# Mutating a helical minibinder against an SMI1/KNR4 family protein

The starting design was a three-helix minibinder that laid its second helix across an SMI1/KNR4 family protein from Gimesia chilikensis. Every structure and shift in binding described here was computed, not measured.

Target sequence: MTDNFDYEGYRRTHRAQLQEKFRSPDFAAFAAYYGAKVPNGLKSLYECKDLLAQVTPVEITDARGILEIRGFFPLTQEWIQANSCYHGKYFCFGSGLEVESFLISISRPERIFVDHNSDGTDIEEIPQMSFEKILNQTMKLCQQL

Starting design: GAEELLEEVLPLFSPSTSNLGFVLQYALIIIRLAGEREGESEEEVEEEQERIIRKFAEIVERRKREEEAAQ

A model of the two together, with the target as the first chain:
Amino acid sequence: MTDNFDYEGYRRTHRAQLQEKFRSPDFAAFAAYYGAKVPNGLKSLYECKDLLAQVTPVEITDARGILEIRGFFPLTQEWIQANSCYHGKYFCFGSGLEVESFLISISRPERIFVDHNSDGTDIEEIPQMSFEKILNQTMKLCQQL
Amino acid sequence: GAEELLEEVLPLFSPSTSNLGFVLQYALIIIRLAGEREGESEEEVEEEQERIIRKFAEIVERRKREEEAAQ
């Protein structure tokens, strides 16, 4: 049986269920999996009480254009294990508007990458982007909600 | 609607694409939450979910062909 989705569960998985997954970020599981301390910026992001409220795209404009994050992934052991396709090099913290995923580099945590297909096969760095910029914009949107 | 489409594309997923399954699952949930916030109709939410499901299906089909070619 290769049933990857619970259809009834997915229709009922909504704000309350996601709130619970975001309530207790598993920093210990992160550190155990990556063999590295949780980057300070990433920790600050997941300690934001209103992070789930960011179901409105986080928009960041720079010289290259506009980066938009549709939503964030919860920091759970289940999600950490799903990042195994990156072989310990990256952690996916956010989803783009289409199929792309946004990654933080474990060895250089201010550097941001995009995985255009969310499958580990088309990864490039987003120049002049930093996790600090994403964190600052996210915090501003949290305050507005 | 989106549930029927998802049932049609699920057989394309395999253990080697399970990470894509998690990304899709969260994207569909996020789309629904955004629609509730914006006051979108059930039909509008399902149309966006269907669009995203089709894009993920294209990626899974490509991965499957690449894996078959590598064997």

Helix 2 made most of the contacts, reaching the target's Leu18, Val55, Phe73 and Trp79. Helix 1 leaned against the target's N-terminal region, while helix 3 met the target loops carrying Glu98, Val99 and Asp119. Each round began from the working design, the best so far, and was compared with it.

## Round 1: Leu33Ala

Binder Leu33, in helix 2, sat among the target's His14, Arg15, Leu18 and Val55. With alanine there, predicted affinity fell sharply, and the mutation was dropped. Ala33 only grazed target Arg15, and contacts farther along the helix loosened. Removing most of the side chain probably left a hydrophobic gap.

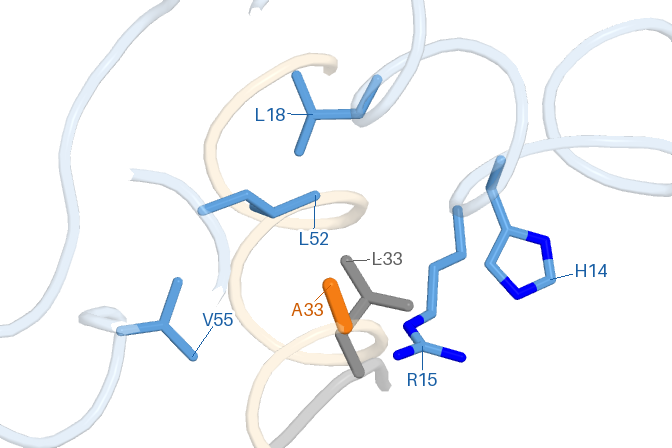
Leu33Ala near target His14, Arg15, Leu18 and Val55, with the old side chain gray, the new one orange and target residues blue. In every panel, a dashed line is a polar contact in that particular model; the text follows the consensus of the predictions, so the two can differ.

## Round 2: Phe22Tyr

Binder Phe22, in helix 2, lay against the target's helical Glu78, Trp79 and Ala82. The tyrosine variant was a better predicted binder and became the working design. Tyr22 kept the same neighbors. Its hydroxyl may suit this partly polar surface, but the contacts gave no clear explanation.

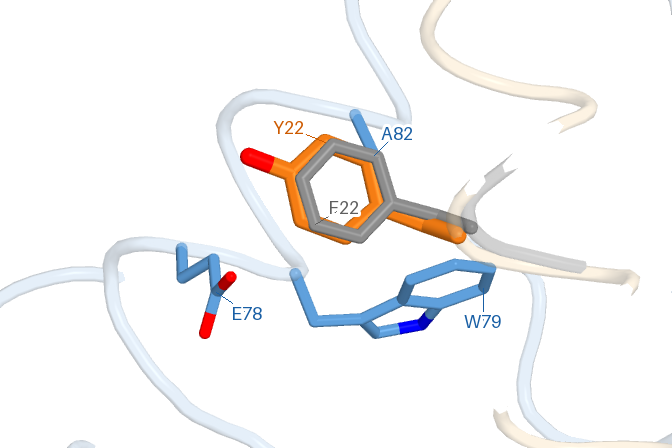
Phe22Tyr beside target Glu78, Trp79 and Ala82.

## Round 3: Arg37Glu

Binder Arg37, late in helix 2, rested on target Val55. Reversing its charge had a strongly negative predicted effect, so arginine stayed. Glu37 found no stable partner, the binder shifted, and the salt bridge from binder Glu48 to target Arg70 disappeared. Arginine's reach and hydrogen-bond donors probably suit this loop better than a short acid does.

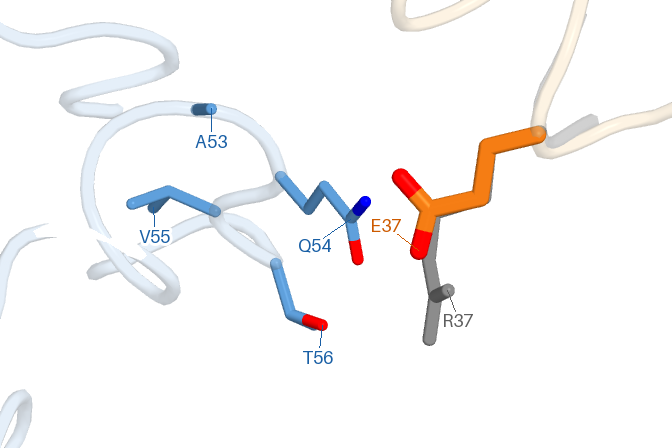
Arg37Glu by target Ala53, Gln54, Val55 and Thr56.

## Round 4: Tyr26Lys and Arg51Asn

Binder Tyr26, midway along helix 2, nestled among target Leu18, Phe73, Pro74 and Trp79. Binder Arg51, in helix 3, paired with target Glu98 but lay near the like-charged target Arg70. Predicted affinity decreased greatly, and both mutations were discarded. The variant could not be placed reliably on the target. Swapping a ring for a charge in a hydrophobic site is the likelier cause, though neither mutation was tested alone.

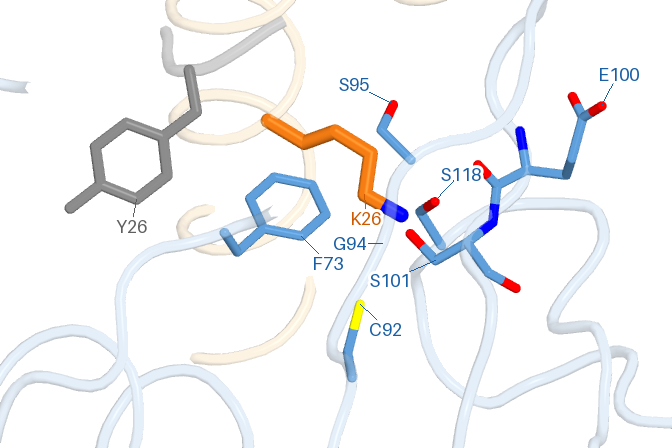
Tyr26Lys, with the variant overlaid on the earlier pose, near target Phe73, Cys92, Ser95 and Ser118.

## Round 5: Ala27Lys and Ile30Phe

In helix 2, binder Ala27 had no consistent partner, while Ile30 touched the target's strand residues Arg70 and Gly71. Predicted affinity rose, and both mutations entered the working design.

Lys27 hydrogen-bonded to target Ser95 and the backbone of target Gly96, Glu98 and Glu100. Phe30 spread across target Val55, Gly71, Phe72, Phe73 and Ser95. Either the new polar network or the fuller packing could have helped, and this round could not separate them.

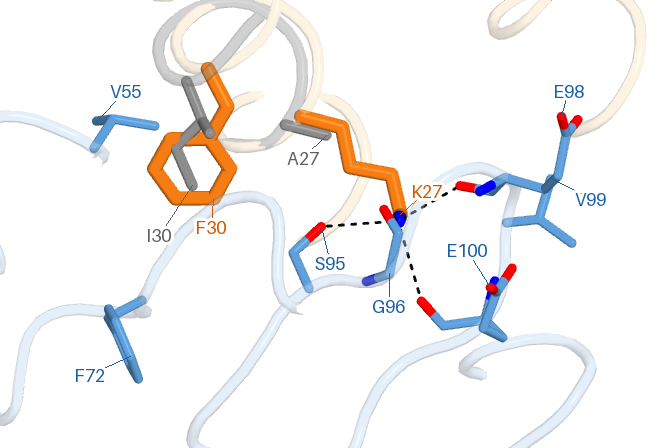
Ile30Phe and Ala27Lys with target Val55, Phe72, Ser95, Gly96 and Glu98.

## Round 6: Lys27Tyr and Leu33Trp

Binder Lys27 held the target loop around Gly96, and binder Leu33 now touched target Val55. The double mutant was a poorer predicted binder and was set aside. Tyr27 kept backbone hydrogen bonds to target Gly96 and Glu100, while Trp33 turned to target Arg15, Leu18, Gln19 and Ala53. Either ring may have fitted awkwardly despite these contacts.

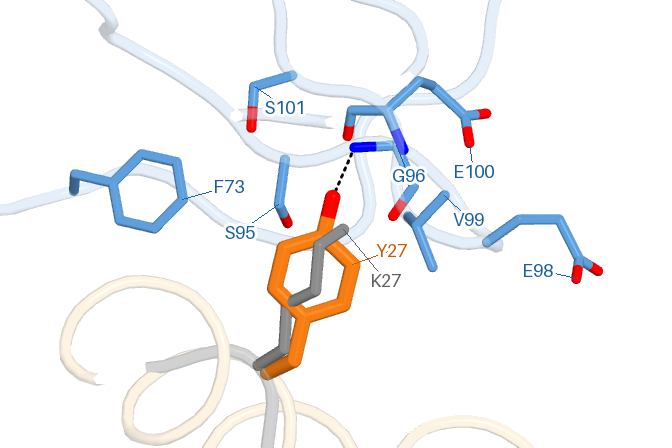
Lys27Tyr beside target Ser95, Gly96, Glu98, Val99 and Glu100.

## Round 7: Lys27Ala

This reversion removed binder Lys27's hydrogen bonds to target Ser95 and the adjoining loop. Predicted affinity held about level, and the working design kept lysine. Ala27 merely brushed target Arg70, which binder Phe30 and Ile31 now contacted. With lysine dispensable, the gain in round 5 probably came mainly from Phe30.

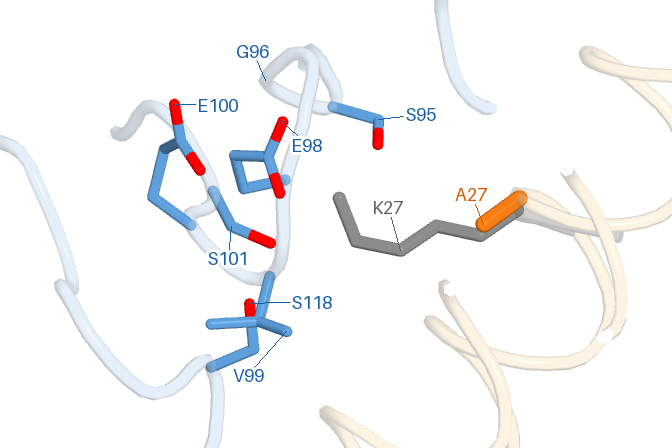
Lys27Ala facing target Ser95, Gly96, Glu98 and Glu100.

## Round 8: Lys27His

Histidine replaced the same loop-binding lysine. The predicted effect was negative, so Lys27 remained. His27 touched target Ser95 and hydrogen-bonded only to the backbone of target Glu98. Since alanine was tolerated, lost hydrogen bonds seem an insufficient explanation; a rigid ring may fit poorly here, as tyrosine also hinted.

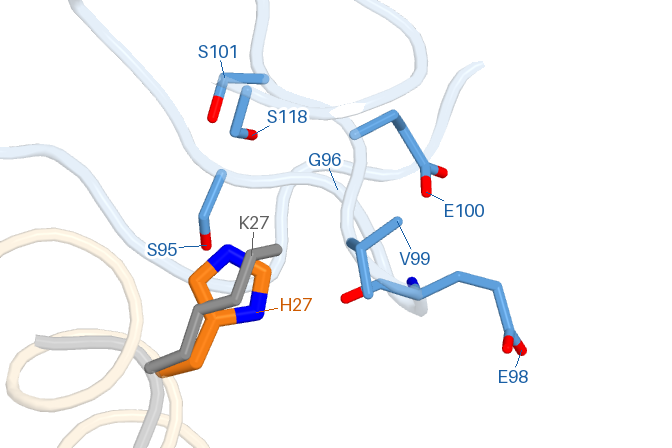
Lys27His near target Ser95, Gly96, Glu98 and Glu100.

## Round 9: Glu3Asp and Arg51Gln

Binder Glu3, in helix 1, formed a salt bridge with target Arg11, as binder Arg51 did with target Glu98. Predicted affinity was essentially unchanged, and neither mutation was kept. Asp3 just skimmed target Tyr7, and Gln51 had no lasting contact. Both bridges apparently contributed little, as is common for solvent-exposed ion pairs.

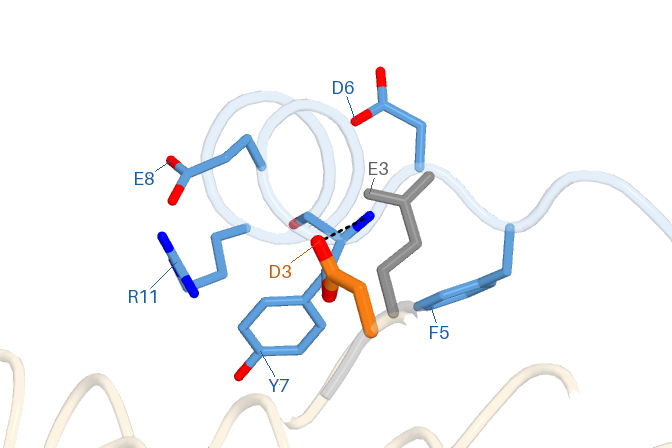
Glu3Asp near target Phe5, Tyr7 and Arg11.

## Round 10: Phe30Leu

Binder Phe30 covered target Val55, Ser95 and the stretch from Gly71 to Phe73. Leucine made a poorer predicted binder, so phenylalanine stayed. Leu30 reached only target Gly71. Like the original isoleucine, it probably lacked the broad, flat face needed to cover this patch.

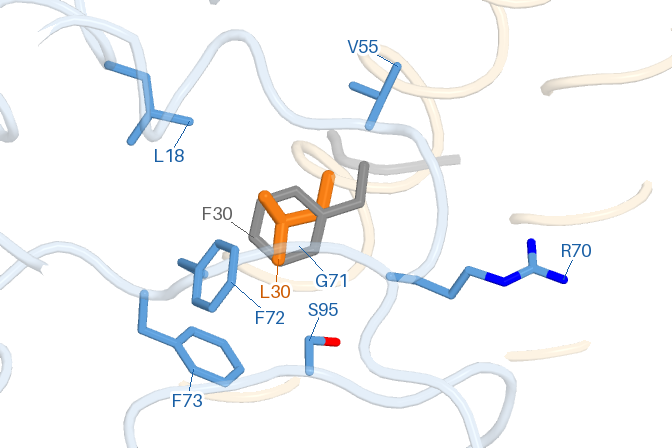
Phe30Leu among target Val55, Gly71, Phe72, Phe73 and Ser95.

## Round 11: Leu10Glu and Glu44Ala

Binder Leu10, in helix 1, touched target Phe5, whereas Glu44, in helix 3, had no regular partner. The predicted effect was neutral, and the pair was not adopted. Glu10 still met target Phe5 and added a hydrogen bond to target Tyr7; Ala44 stayed out of contact. This edge seemed exposed enough to accept a charge.

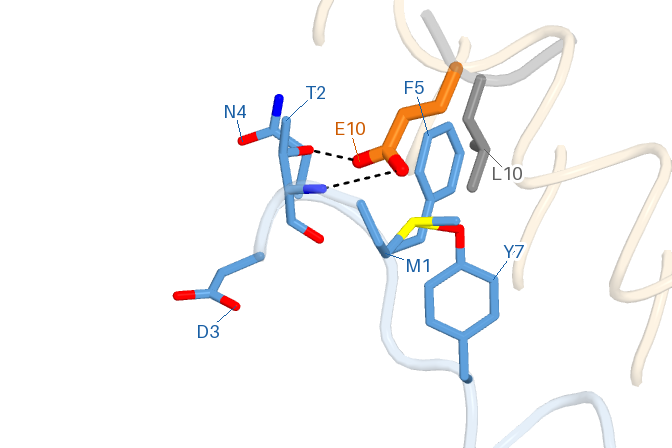
Leu10Glu beside target Phe5 and Tyr7.

## Round 12: Ile29Arg

Binder Ile29, in helix 2, lay against target Thr13. Arginine left predicted affinity about where it was, and isoleucine was retained. Arg29 formed a salt bridge with target Asp6 and touched target Gly9 and Leu18. The cost of desolvating and ordering a long, charged side chain may have offset these contacts.

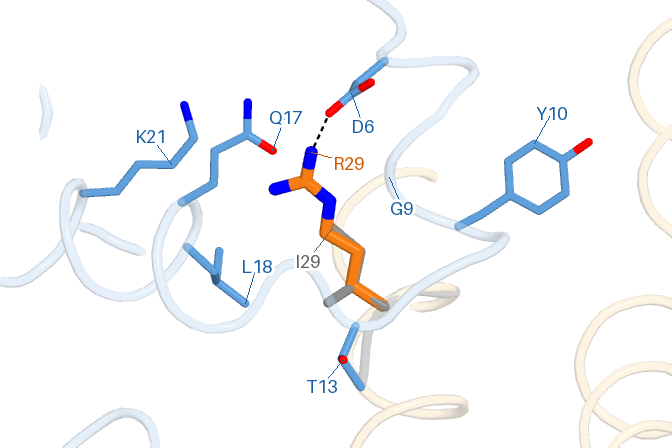
Ile29Arg near target Asp6, Gly9, Thr13 and Leu18.

## Round 13: Ser18Tyr

Binder Ser18, early in helix 2, made no persistent target contact. Tyrosine had no appreciable predicted effect and was not carried forward. Tyr18 also lacked a partner, so its extra bulk presumably faced solvent.

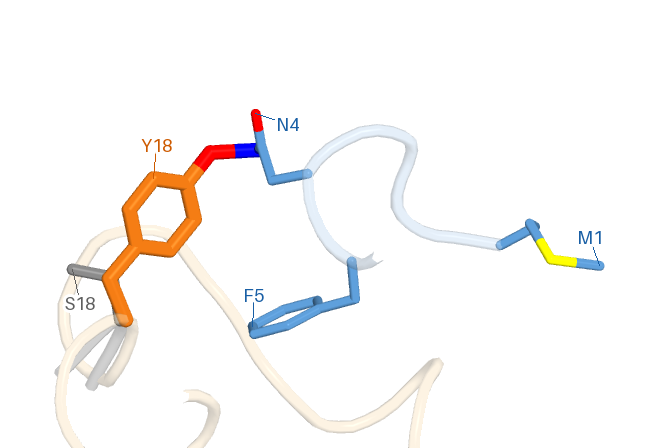
Ser18Tyr with target Met1, Asn4 and Phe5.

## Round 14: Glu4Thr

Binder Glu4, in helix 1, sat outside the interface. Predicted affinity stayed much the same with threonine, and the working design was unchanged. Thr4 was likewise out of contact, which probably explains the indifference.

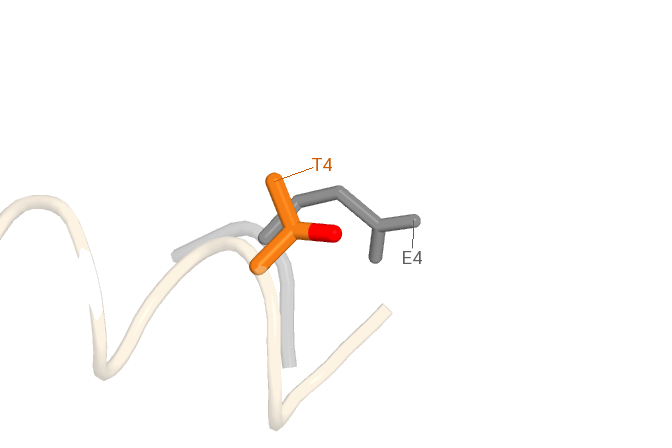
Glu4Thr, with no target residue close enough to draw.

## Round 15: Leu6Ile and Arg51Ser

Binder Leu6, in helix 1, touched target Tyr7 and Tyr10, while binder Arg51 paired with target Glu98. The variant was a comparable predicted binder and was not taken up. Ile6 retained target Tyr10, and Ser51 lost the salt bridge. As with glutamine, position 51 seemed able to do without its charge.

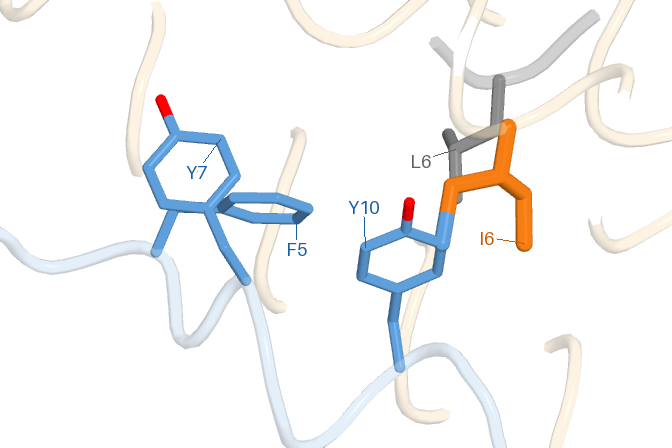
Leu6Ile beside target Phe5, Tyr7 and Tyr10.

## Round 16: Ile29Phe

Phenylalanine replaced binder Ile29, the neighbor of target Thr13. Predicted affinity hardly moved, so isoleucine stayed. Phe29 leaned on target His14 instead. With branched, charged and aromatic residues all comparable, this position probably lay on a permissive rim.

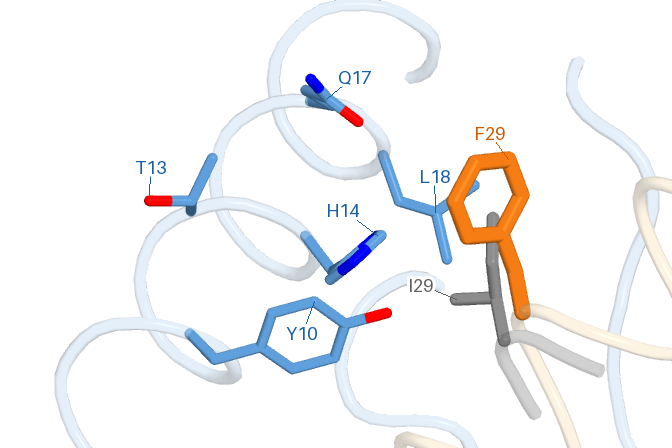
Ile29Phe near target Tyr10, Thr13, His14 and Leu18.

## Round 17: Leu28Asn and Phe56Trp

Binder Leu28, in helix 2, contacted target Tyr10, and binder Phe56, in helix 3, contacted target Val99. Predicted affinity decreased, and both mutations were dropped. Asn28 lost its partner. Trp56 reached target Ser118 as well as Val99, while binder Asn19, Leu20 and Val23 all lost hold of that serine. Crowding by tryptophan or lost leucine packing could each be responsible.

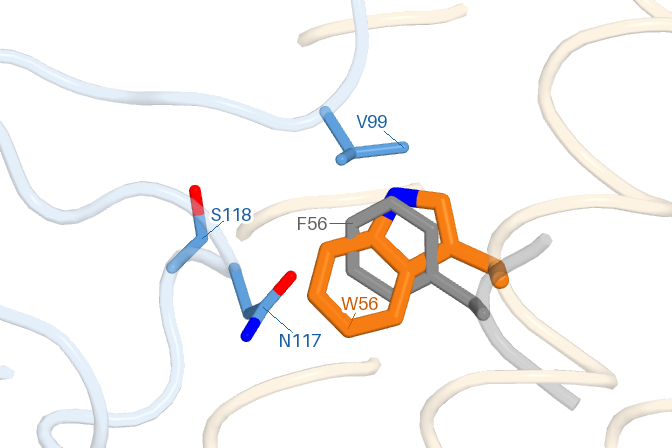
Phe56Trp by target Val99, Asn117 and Ser118.

## Round 18: Asn19Phe and Tyr22Met

In helix 2, binder Asn19 touched target Cys85 and hydrogen-bonded to the backbone of target Ser118. Binder Tyr22 lay on target Glu78, Trp79 and Ala82. The predicted effect was positive, and both mutations joined the working design.

Phe19 settled among target Trp79, Ala82, Cys85, Tyr86, Cys92 and Ser118, while Met22 kept target Trp79 and Ala82. Filling this largely hydrophobic pocket plausibly outweighed the lost hydrogen bond, with flexible methionine perhaps making room. Neither mutation was tested separately.

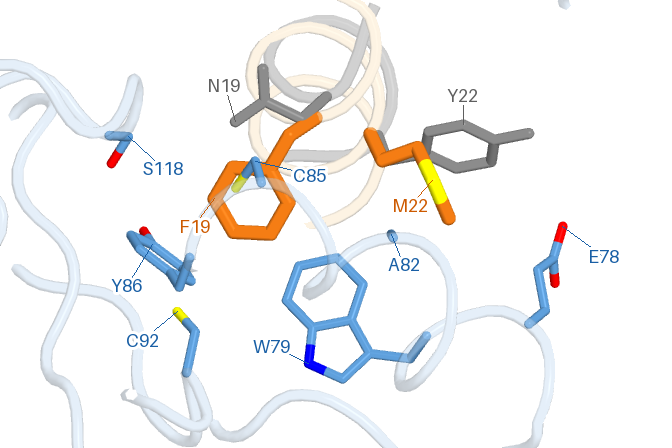
Asn19Phe and Tyr22Met among target Trp79, Ala82, Cys85, Tyr86 and Cys92.

## Round 19: Ser18Arg

Binder Ser18 still had no firm partner. With arginine, predicted affinity remained similar, and serine was kept. Arg18 only glanced off target Asn4, Glu78, Gln81 and Ala82, suggesting, as tyrosine had, that this position was too exposed to matter much.

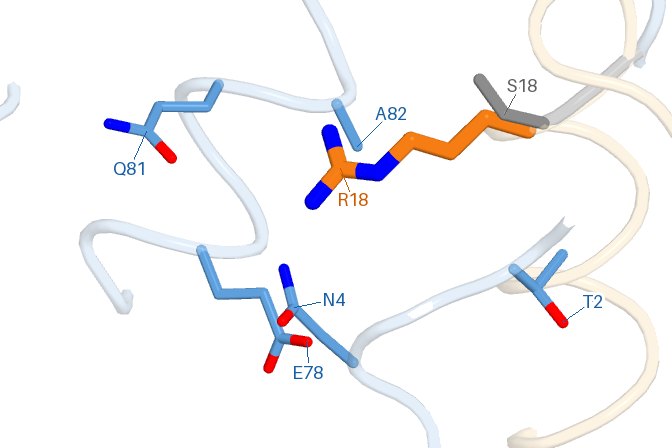
Ser18Arg near target Asn4, Glu78, Gln81 and Ala82.

## The resulting design

The best design carried Asn19Phe, Phe22Met, Ala27Lys and Ile30Phe, all in helix 2. It was a far better predicted binder than the start, with a confidently modelled interface.

Final design: GAEELLEEVLPLFSPSTSFLGMVLQYKLIFIRLAGEREGESEEEVEEEQERIIRKFAEIVERRKREEEAAQ

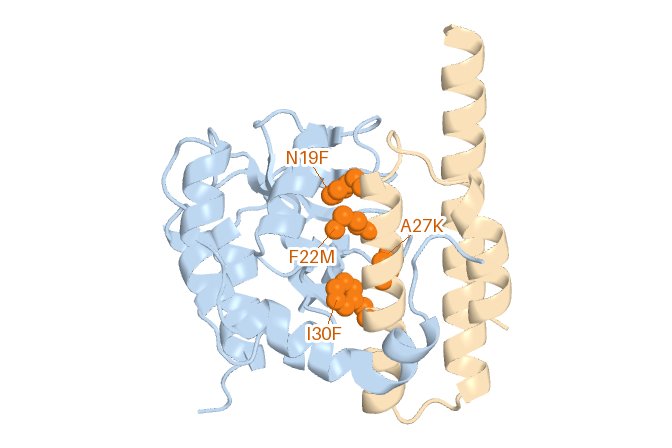
The final complex, with the target pale blue, the binder pale orange and side chains that differ from the start as orange spheres.

## What this target wants from a binder

The predictions favored a hydrophobic stripe along binder helix 2. The clearest preferences were phenylalanine at 30, covering target Gly71 to Phe73, and leucine at 33, near target Arg15 and Val55. With less direct evidence, they also favored Tyr26 against target Phe73 and Pro74, and Phe19 with Met22 around target Trp79. Beyond the stripe, binder Arg37 was worth keeping at the loop bearing target Val55 and Thr56.

Binder position 27 accepted lysine or alanine, but rings fared worse. The predictions also argued against smaller side chains at binder positions 30 and 33, an acid at 37, and the pairings of Tyr26Lys with Arg51Asn and Leu28Asn with Phe56Trp. The changes tried in helix 1 and at binder positions 18 and 29 mattered little, as did gaining or losing peripheral salt bridges. Overall, the predictions favored well-fitted nonpolar packing over additional polar contacts.